# Reading a nanobody interface with NrdH-redoxin

Our target is NrdH-redoxin, a small redox protein, here from the TACK group of archaea.

The target sequence: MERIKRKLRVYTTPKCIRCRQLKRWLKIKGFEFEELDLSNTEVQADLVMKDVYSTSSPILEVGKRFIMANEIFEGERLNEKVLQEALEASSR

Our starting binder, a nanobody: QVQLQESGGGLVQAGGSLRLSCAAAGRTSNIINMGWFRQAPGKEREFVGTMRLRRGSTYYADSVKGRFIISRDNAKNTVYLQMNSLKPEDTAVYYCAALVDDEDSDYYETYWGQGTQVTVSS

This is the structural model for those sequences.
Amino acid sequence: MERIKRKLRVYTTPKCIRCRQLKRWLKIKGFEFEELDLSNTEVQADLVMKDVYSTSSPILEVGKRFIMANEIFEGERLNEKVLQEALEASSR
Amino acid sequence: QVQLQESGGGLVQAGGSLRLSCAAAGRTSNIINMGWFRQAPGKEREFVGTMRLRRGSTYYADSVKGRFIISRDNAKNTVYLQMNSLKPEDTAVYYCAALVDDEDSDYYETYWGQGTQVTVSS
């Protein structure tokens, strides 16, 4: 495979409104991402290895950084500035 | 690339002790965290403990705190799990994991071992 994928991972739970908001925003902005089920214990094991112990969804993995739900959202709204800064930094 | 090989599993009586080893091979200088997980038949994989290799700090699941100790031998790229006061509920396949921070990669990568069986008889 010659295509370079940006390795974004979105950790979600079923019936998660915030998760849908984040995924929609990423798609509109043209980002590709892998979606991982945070209720899956194999997914949780990988997160623990990366020192991520929170299970509050969504979680955004951008390269070697993790952005938690309370950073992704300011109240009910997406914190677009935080997201844009994180996504631009990882694309270098 | 990192390869992990667990060893030291076996049959032990309740109350006994066992020491597991996890030998890392390959590009081991990039390993920043190592951890132990376990899976009993018909159950989901369970976190046991992790160690940040640079500082040596450890973190344990509540079910094993005070009984299990993670240590390492830097000269041999080996991490150990000392299991004391073993109980029948500790029976499981134990897996070693390593988190790799490759400077040439924008991503962390987790590598897993093949597992070693621990059976605790009552």

The site centers on a target helix running from T41 to K50, followed by D51 in a loop. Nearby strands and loops contribute K7, R9, G63 and K64. Numbering is sequential along each chain, with no antibody scheme. Every structure and outcome we discuss is a computed prediction, untested by experiment.

At the outset, the nanobody's F37, F47 and W112 lie against the helix, CDR1 and CDR2 meet target D51, and CDR3 stretches from target M49 to K64 and K7. We mutate only the binder, comparing each mutant with the parent sequence, meaning the best design so far.

## G35V, A97I, D101E and Y107W

The binder bearing G35V, A97I, D101E and Y107W is predicted to fall far short of the parent sequence. In the parent, G35 and A97 sit by target M49, D101 pairs with target K64, and Y107 rests on target K7. The mutant has no reliable pose. Crowding around the methionine is plausible, but we cannot single out a mutation.

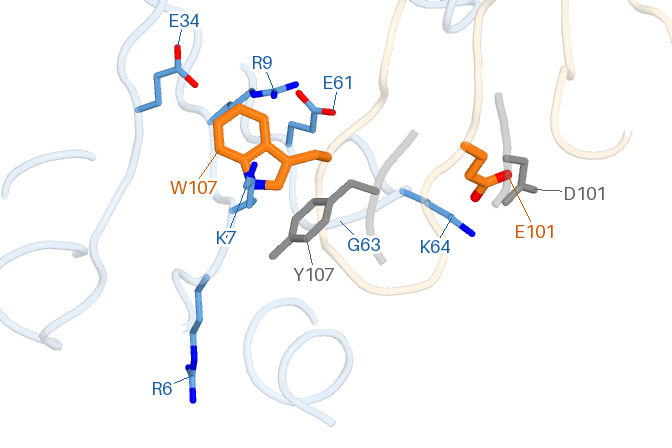
Y107W and D101E, overlaid on the parent's pose near target K7 and K64, with old side chains gray, new ones orange and target residues blue. The close-ups each come from a single predicted structure, whose polar contacts are dashed; some don't hold up in repeat predictions, and the text doesn't count them.

## Y108L

Relative to the parent sequence, Y108L is predicted to bind better. In CDR3, the tyrosine lies against target K64, while leucine reaches both K64 and K50. Lysine has a long hydrocarbon stem, which may suit a nonpolar neighbor. We carry this mutation forward.

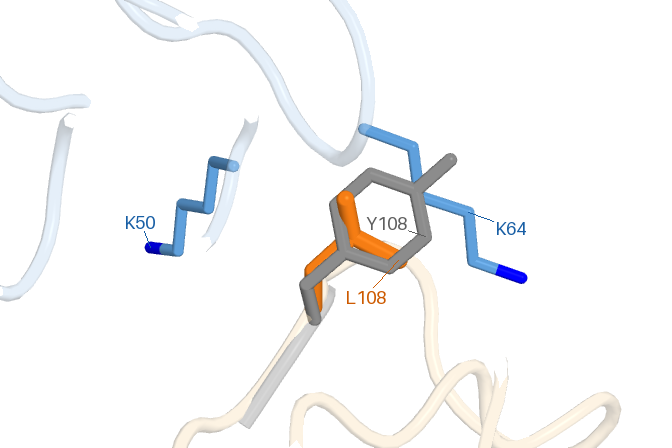
Y108L with target K50 and K64.

## Y107S

Y107S has essentially no effect on predicted binding. Serine still touches target K7, and binder E109 gains salt bridges to target K7 and R9. Perhaps these offset the missing ring. The parent keeps its tyrosine.

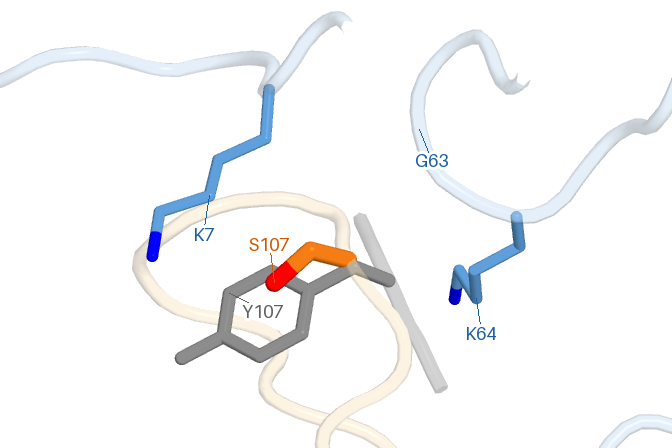
Y107S with target K7, G63 and K64.

## S105G

With S105G on the binder, computed binding is flat against the parent sequence. This CDR3 serine only grazes target K64, and glycine makes no lasting contact, so there seems little to lose. Serine stays.

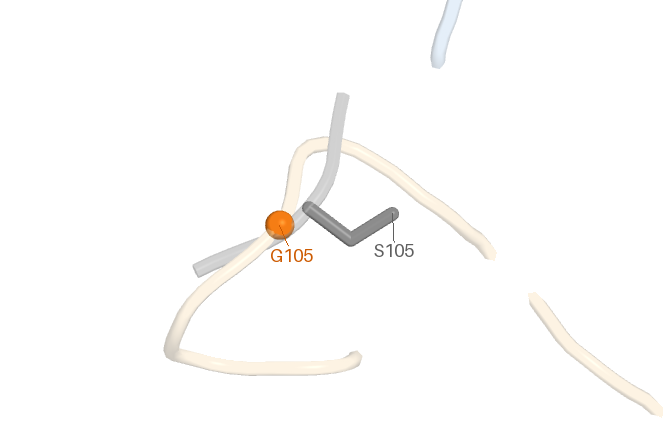
S105G, with no target residue close enough to draw.

## M34Y

The M34Y variant is predicted to bind no differently from the parent sequence. Either side chain at this CDR1 position merely brushes target M49, so the ring apparently adds nothing. We keep methionine.

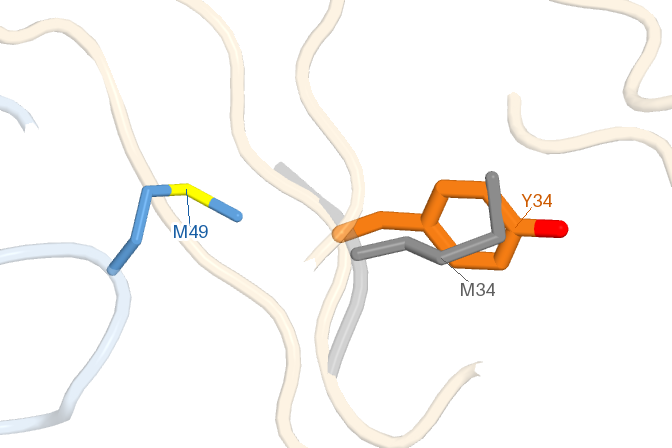
M34Y with target M49.

## N33H

The binder bearing N33H is expected to perform like the parent sequence. Asparagine, in CDR1, hydrogen-bonds to target D51 and the backbone of target M49. Histidine does both and also leans on D51. It looks like an even trade between polar, largely neutral side chains, and the parent stands.

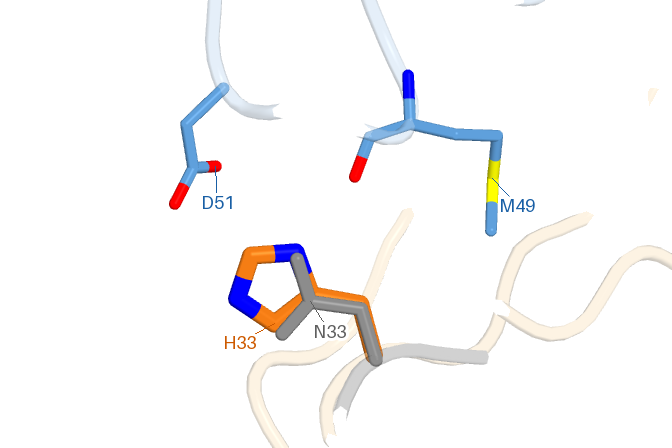
N33H with target M49 and D51.

## G35S

Relative to the parent sequence, G35S is predicted to bind far worse. Glycine only skims target M49, yet with serine there is no dependable pose. Here the mutation is alone, so we can infer that the methionine may need the space glycine leaves empty.

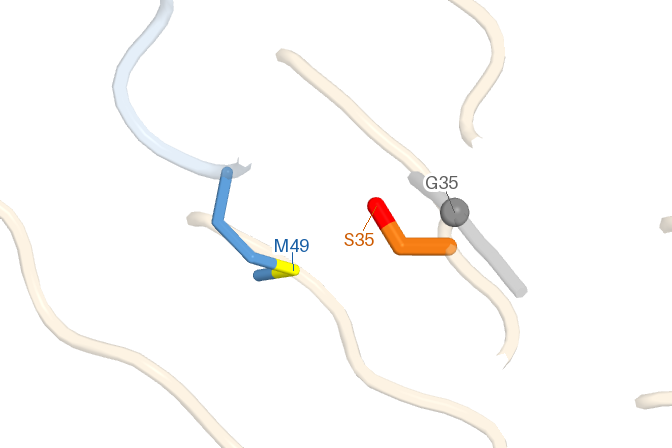
G35S with target M49.

## N33K

N33K improves predicted binding. Lysine keeps the hydrogen bond to the target M49 backbone, adds packing against that residue, and turns the hydrogen bond with target D51 into a salt bridge. A positive charge on a flexible stem seems well matched to an aspartate near a methionine.

Elsewhere, binder R45 meets target E42, binder E109 pairs with target R9, and binder L108 swaps packing on target K50 for a backbone hydrogen bond. Binder Y59 leaves target Y53. This mutant becomes the parent sequence.

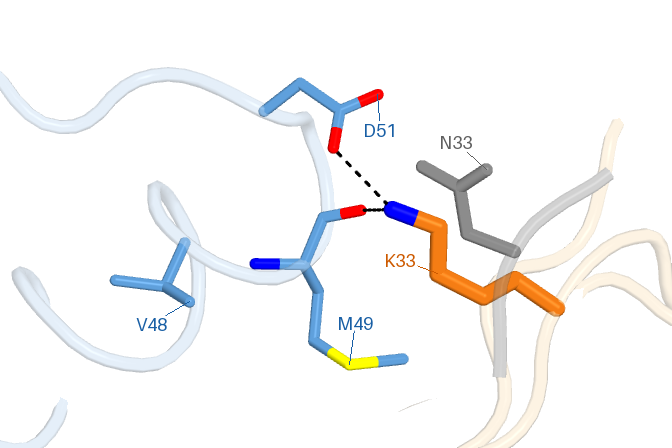
N33K with target V48, M49 and D51.

## K33Y

With K33Y on the binder, computed binding is sharply down, and no convincing pose emerges. Tyrosine cannot supply lysine's salt bridge to target D51. Since neutral asparagine and histidine both dock here, its bulk probably matters too. Lysine stays.

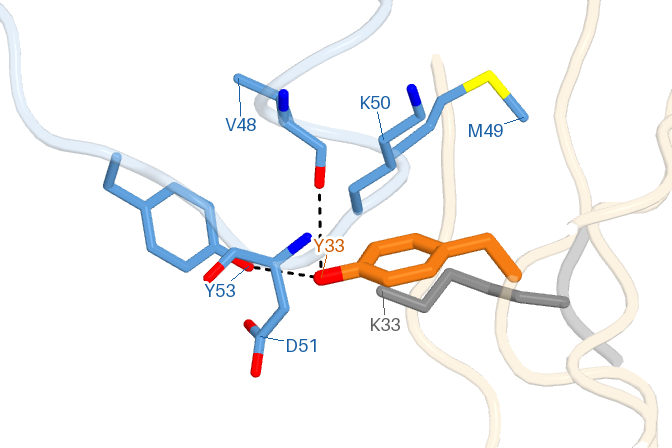
K33Y with target M49, K50 and D51.

## G35E, T50V, E109F and T110L

The variant with G35E, T50V, E109F and T110L is a far weaker binder in the prediction, lacking a credible pose. In the parent, binder G35, T50 and T110 all border target M49, and E109 pairs with target R9. Filling position 35 could be enough, given the serine result, but removing that charge pair may contribute.

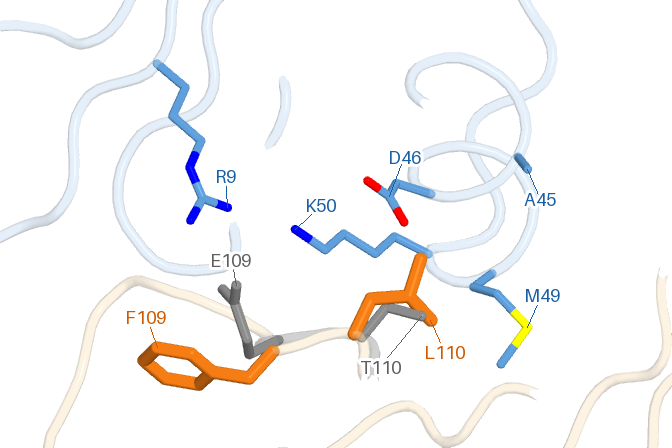
T110L and E109F, overlaid on the parent's pose near target R9, D46 and M49.

## R52K, A97M, D106H and T110R

The binder bearing R52K, A97M, D106H and T110R is predicted to underperform the parent sequence badly, again without a trustworthy pose. In the parent, R52 forms a salt bridge with target D51, D106 is peripheral, and A97 and T110 touch target M49. Long side chains may crowd that methionine, though the effects cannot be separated.

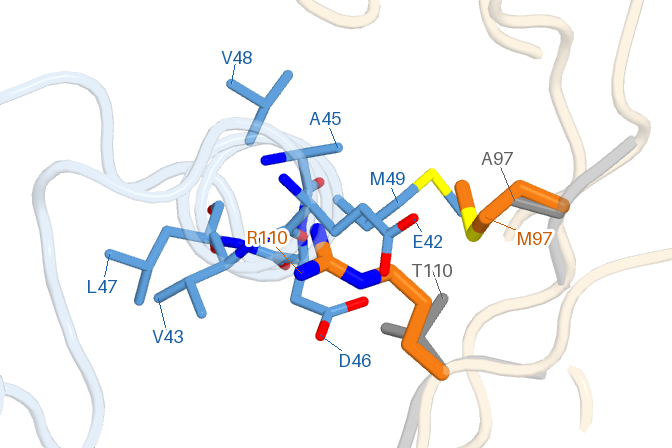
T110R and A97M, overlaid on the parent's pose near target A45, D46 and M49.

## A97M, D106N, Y107T and L108I

Relative to the parent sequence, the mutant with A97M, D106N, Y107T and L108I is expected to bind much worse. Binder M97 touches target D46 as well as M49, while binder T110 shifts from M49 to D46. Threonine at 107 loses the tyrosine's packing on target K7 and G63. N106 remains marginal, and I108 adds packing on target K50. Disturbance around M49 is one possible cause.

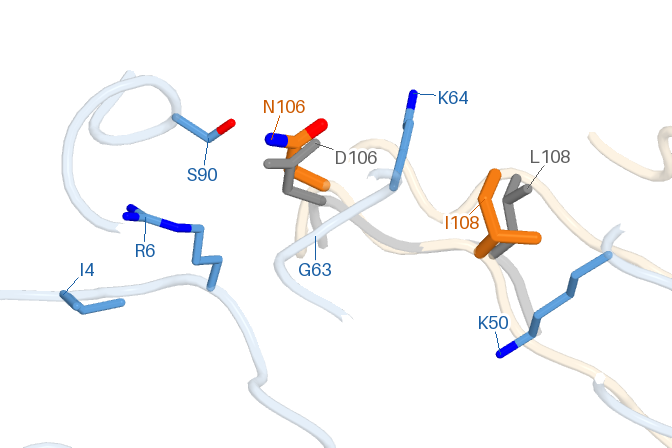
L108I and D106N with target R6, K50, G63 and K64.

## D101E, S105G, D106T and L108Y

Together, D101E, S105G, D106T and L108Y improve predicted binding. The longer E101 keeps the salt bridge to target K64 and now packs against it too. G105 gains a backbone hydrogen bond to that lysine. Y108 stays on K64 but gives up leucine's hydrogen bond to target K50, and T106 remains peripheral. Binder R45 also gains a backbone hydrogen bond with target T41.

Remember that S105G was neutral earlier, and leucine beat tyrosine at 108. Context appears to matter, so the credit belongs to the combination, our new parent sequence.

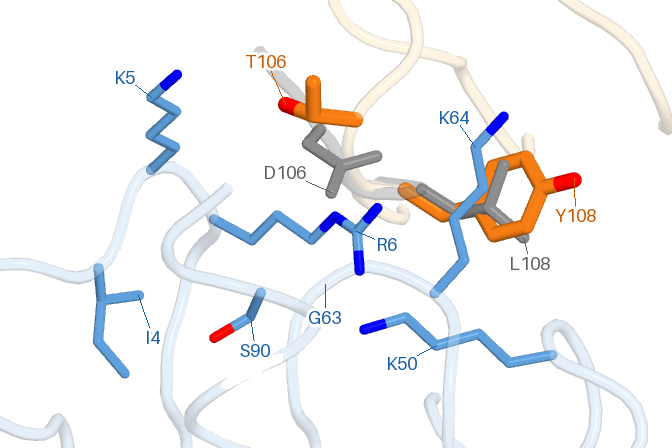
L108Y and D106T with target R6, K50, G63 and K64.

## K33N

With K33N on the binder, predicted binding is far down. Asparagine holds the target M49 backbone but loses the packing there and the salt bridge to target D51. Binder R45, E101 and W112 also shed contacts, although binder T110 gains a hydrogen bond to target D46. Lysine seems to steady the wider interface, and we keep it.

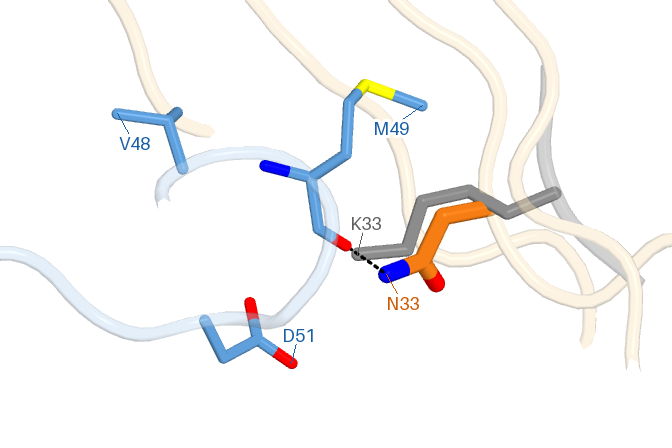
K33N with target V48, M49 and D51.

## G105V

The G105V variant is predicted to be a weaker binder than the parent sequence. The backbone hydrogen bond to target K64 survives, so the contacts do not explain the drop. Branched valine may restrict the loop more than glycine or serine does.

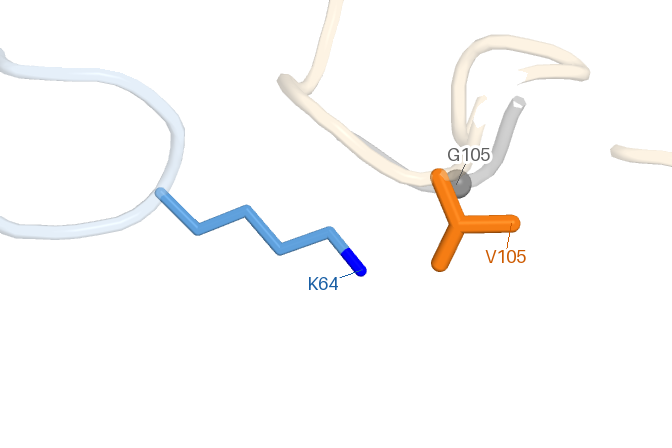
G105V with target K64.

## L99F

The binder bearing L99F is predicted to do far worse than the parent sequence. Phenylalanine, like leucine at this CDR3 position, lies against target M49 and K50, but binder R45 loses its hydrogen bond with target T41. The larger, rigid ring may nudge the helix out of place.

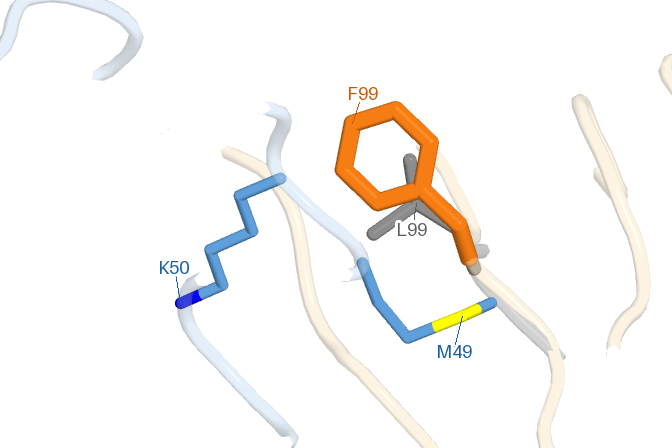
L99F with target M49 and K50.

## E101Q, Y107W, Y108W and T110F

Relative to the parent sequence, the mutant with E101Q, Y107W, Y108W and T110F is expected to bind far worse. It has no reliable pose. Glutamine removes the charge that paired with target K64, while larger rings replace residues touching target K7, K64 and M49. Either kind of change could be responsible.

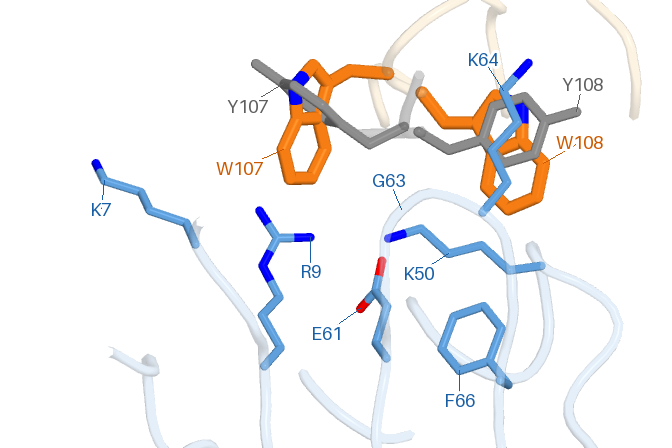
Y108W and Y107W with target K7, R9, K50 and K64.

## L99W

L99W greatly weakens predicted binding. Tryptophan keeps target M49, trades K50 for V48, and hydrogen-bonds to the target A45 backbone. Binder Y59 regains target Y53, but binder R45, Y107 and W112 lose contacts with target A45, G63 and D46, respectively. As with phenylalanine, extra bulk seems to displace the surrounding interface. Leucine stays.

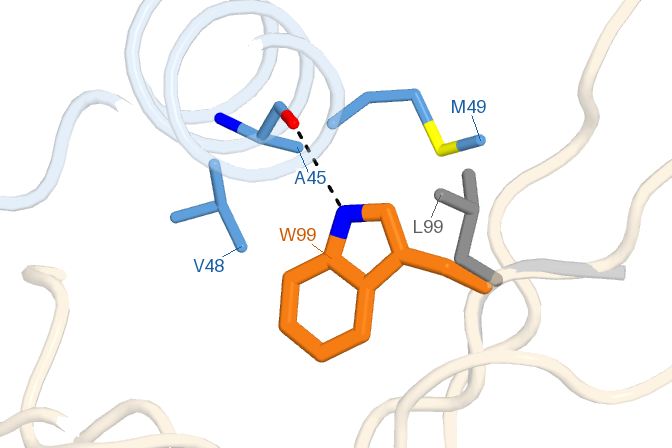
L99W, with the old binder overlaid on the new pose near target A45, V48 and M49.

## What this target wants

Our best design carries N33K, D101E, S105G and D106T, with tyrosine restored at 108. It is predicted to bind far better than the starting nanobody, with moderate confidence in the modelled interface.

The final sequence: QVQLQESGGGLVQAGGSLRLSCAAAGRTSNIIKMGWFRQAPGKEREFVGTMRLRRGSTYYADSVKGRFIISRDNAKNTVYLQMNSLKPEDTAVYYCAALVEDEDGTYYETYWGQGTQVTVSS

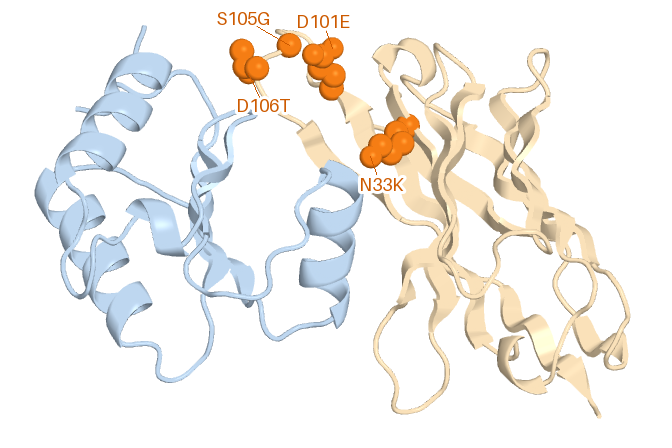
The final complex, target pale blue and binder pale orange, with side chains that differ from the start as orange spheres.

The predictions favor a close fit around target M49, with glycine at binder position 35 and leucine at 99. They are consistent with keeping A97 and T110 small, although we never change those alone. The framework residues F37, R45, F47 and W112, also untested, cover the target helix.

Around that center, the predictions favor complementary charges. Binder K33, the best-supported choice, joins R52 at target D51. Binder E101 meets target K64 alongside G105 and Y108, and binder E109 meets target R9.

What they disfavor is a side chain at 35, a large ring at 99, valine at 105, and loss of the charge at 33. For this target, the modelled binder does best when it leaves room for the methionine and matches the charges around it.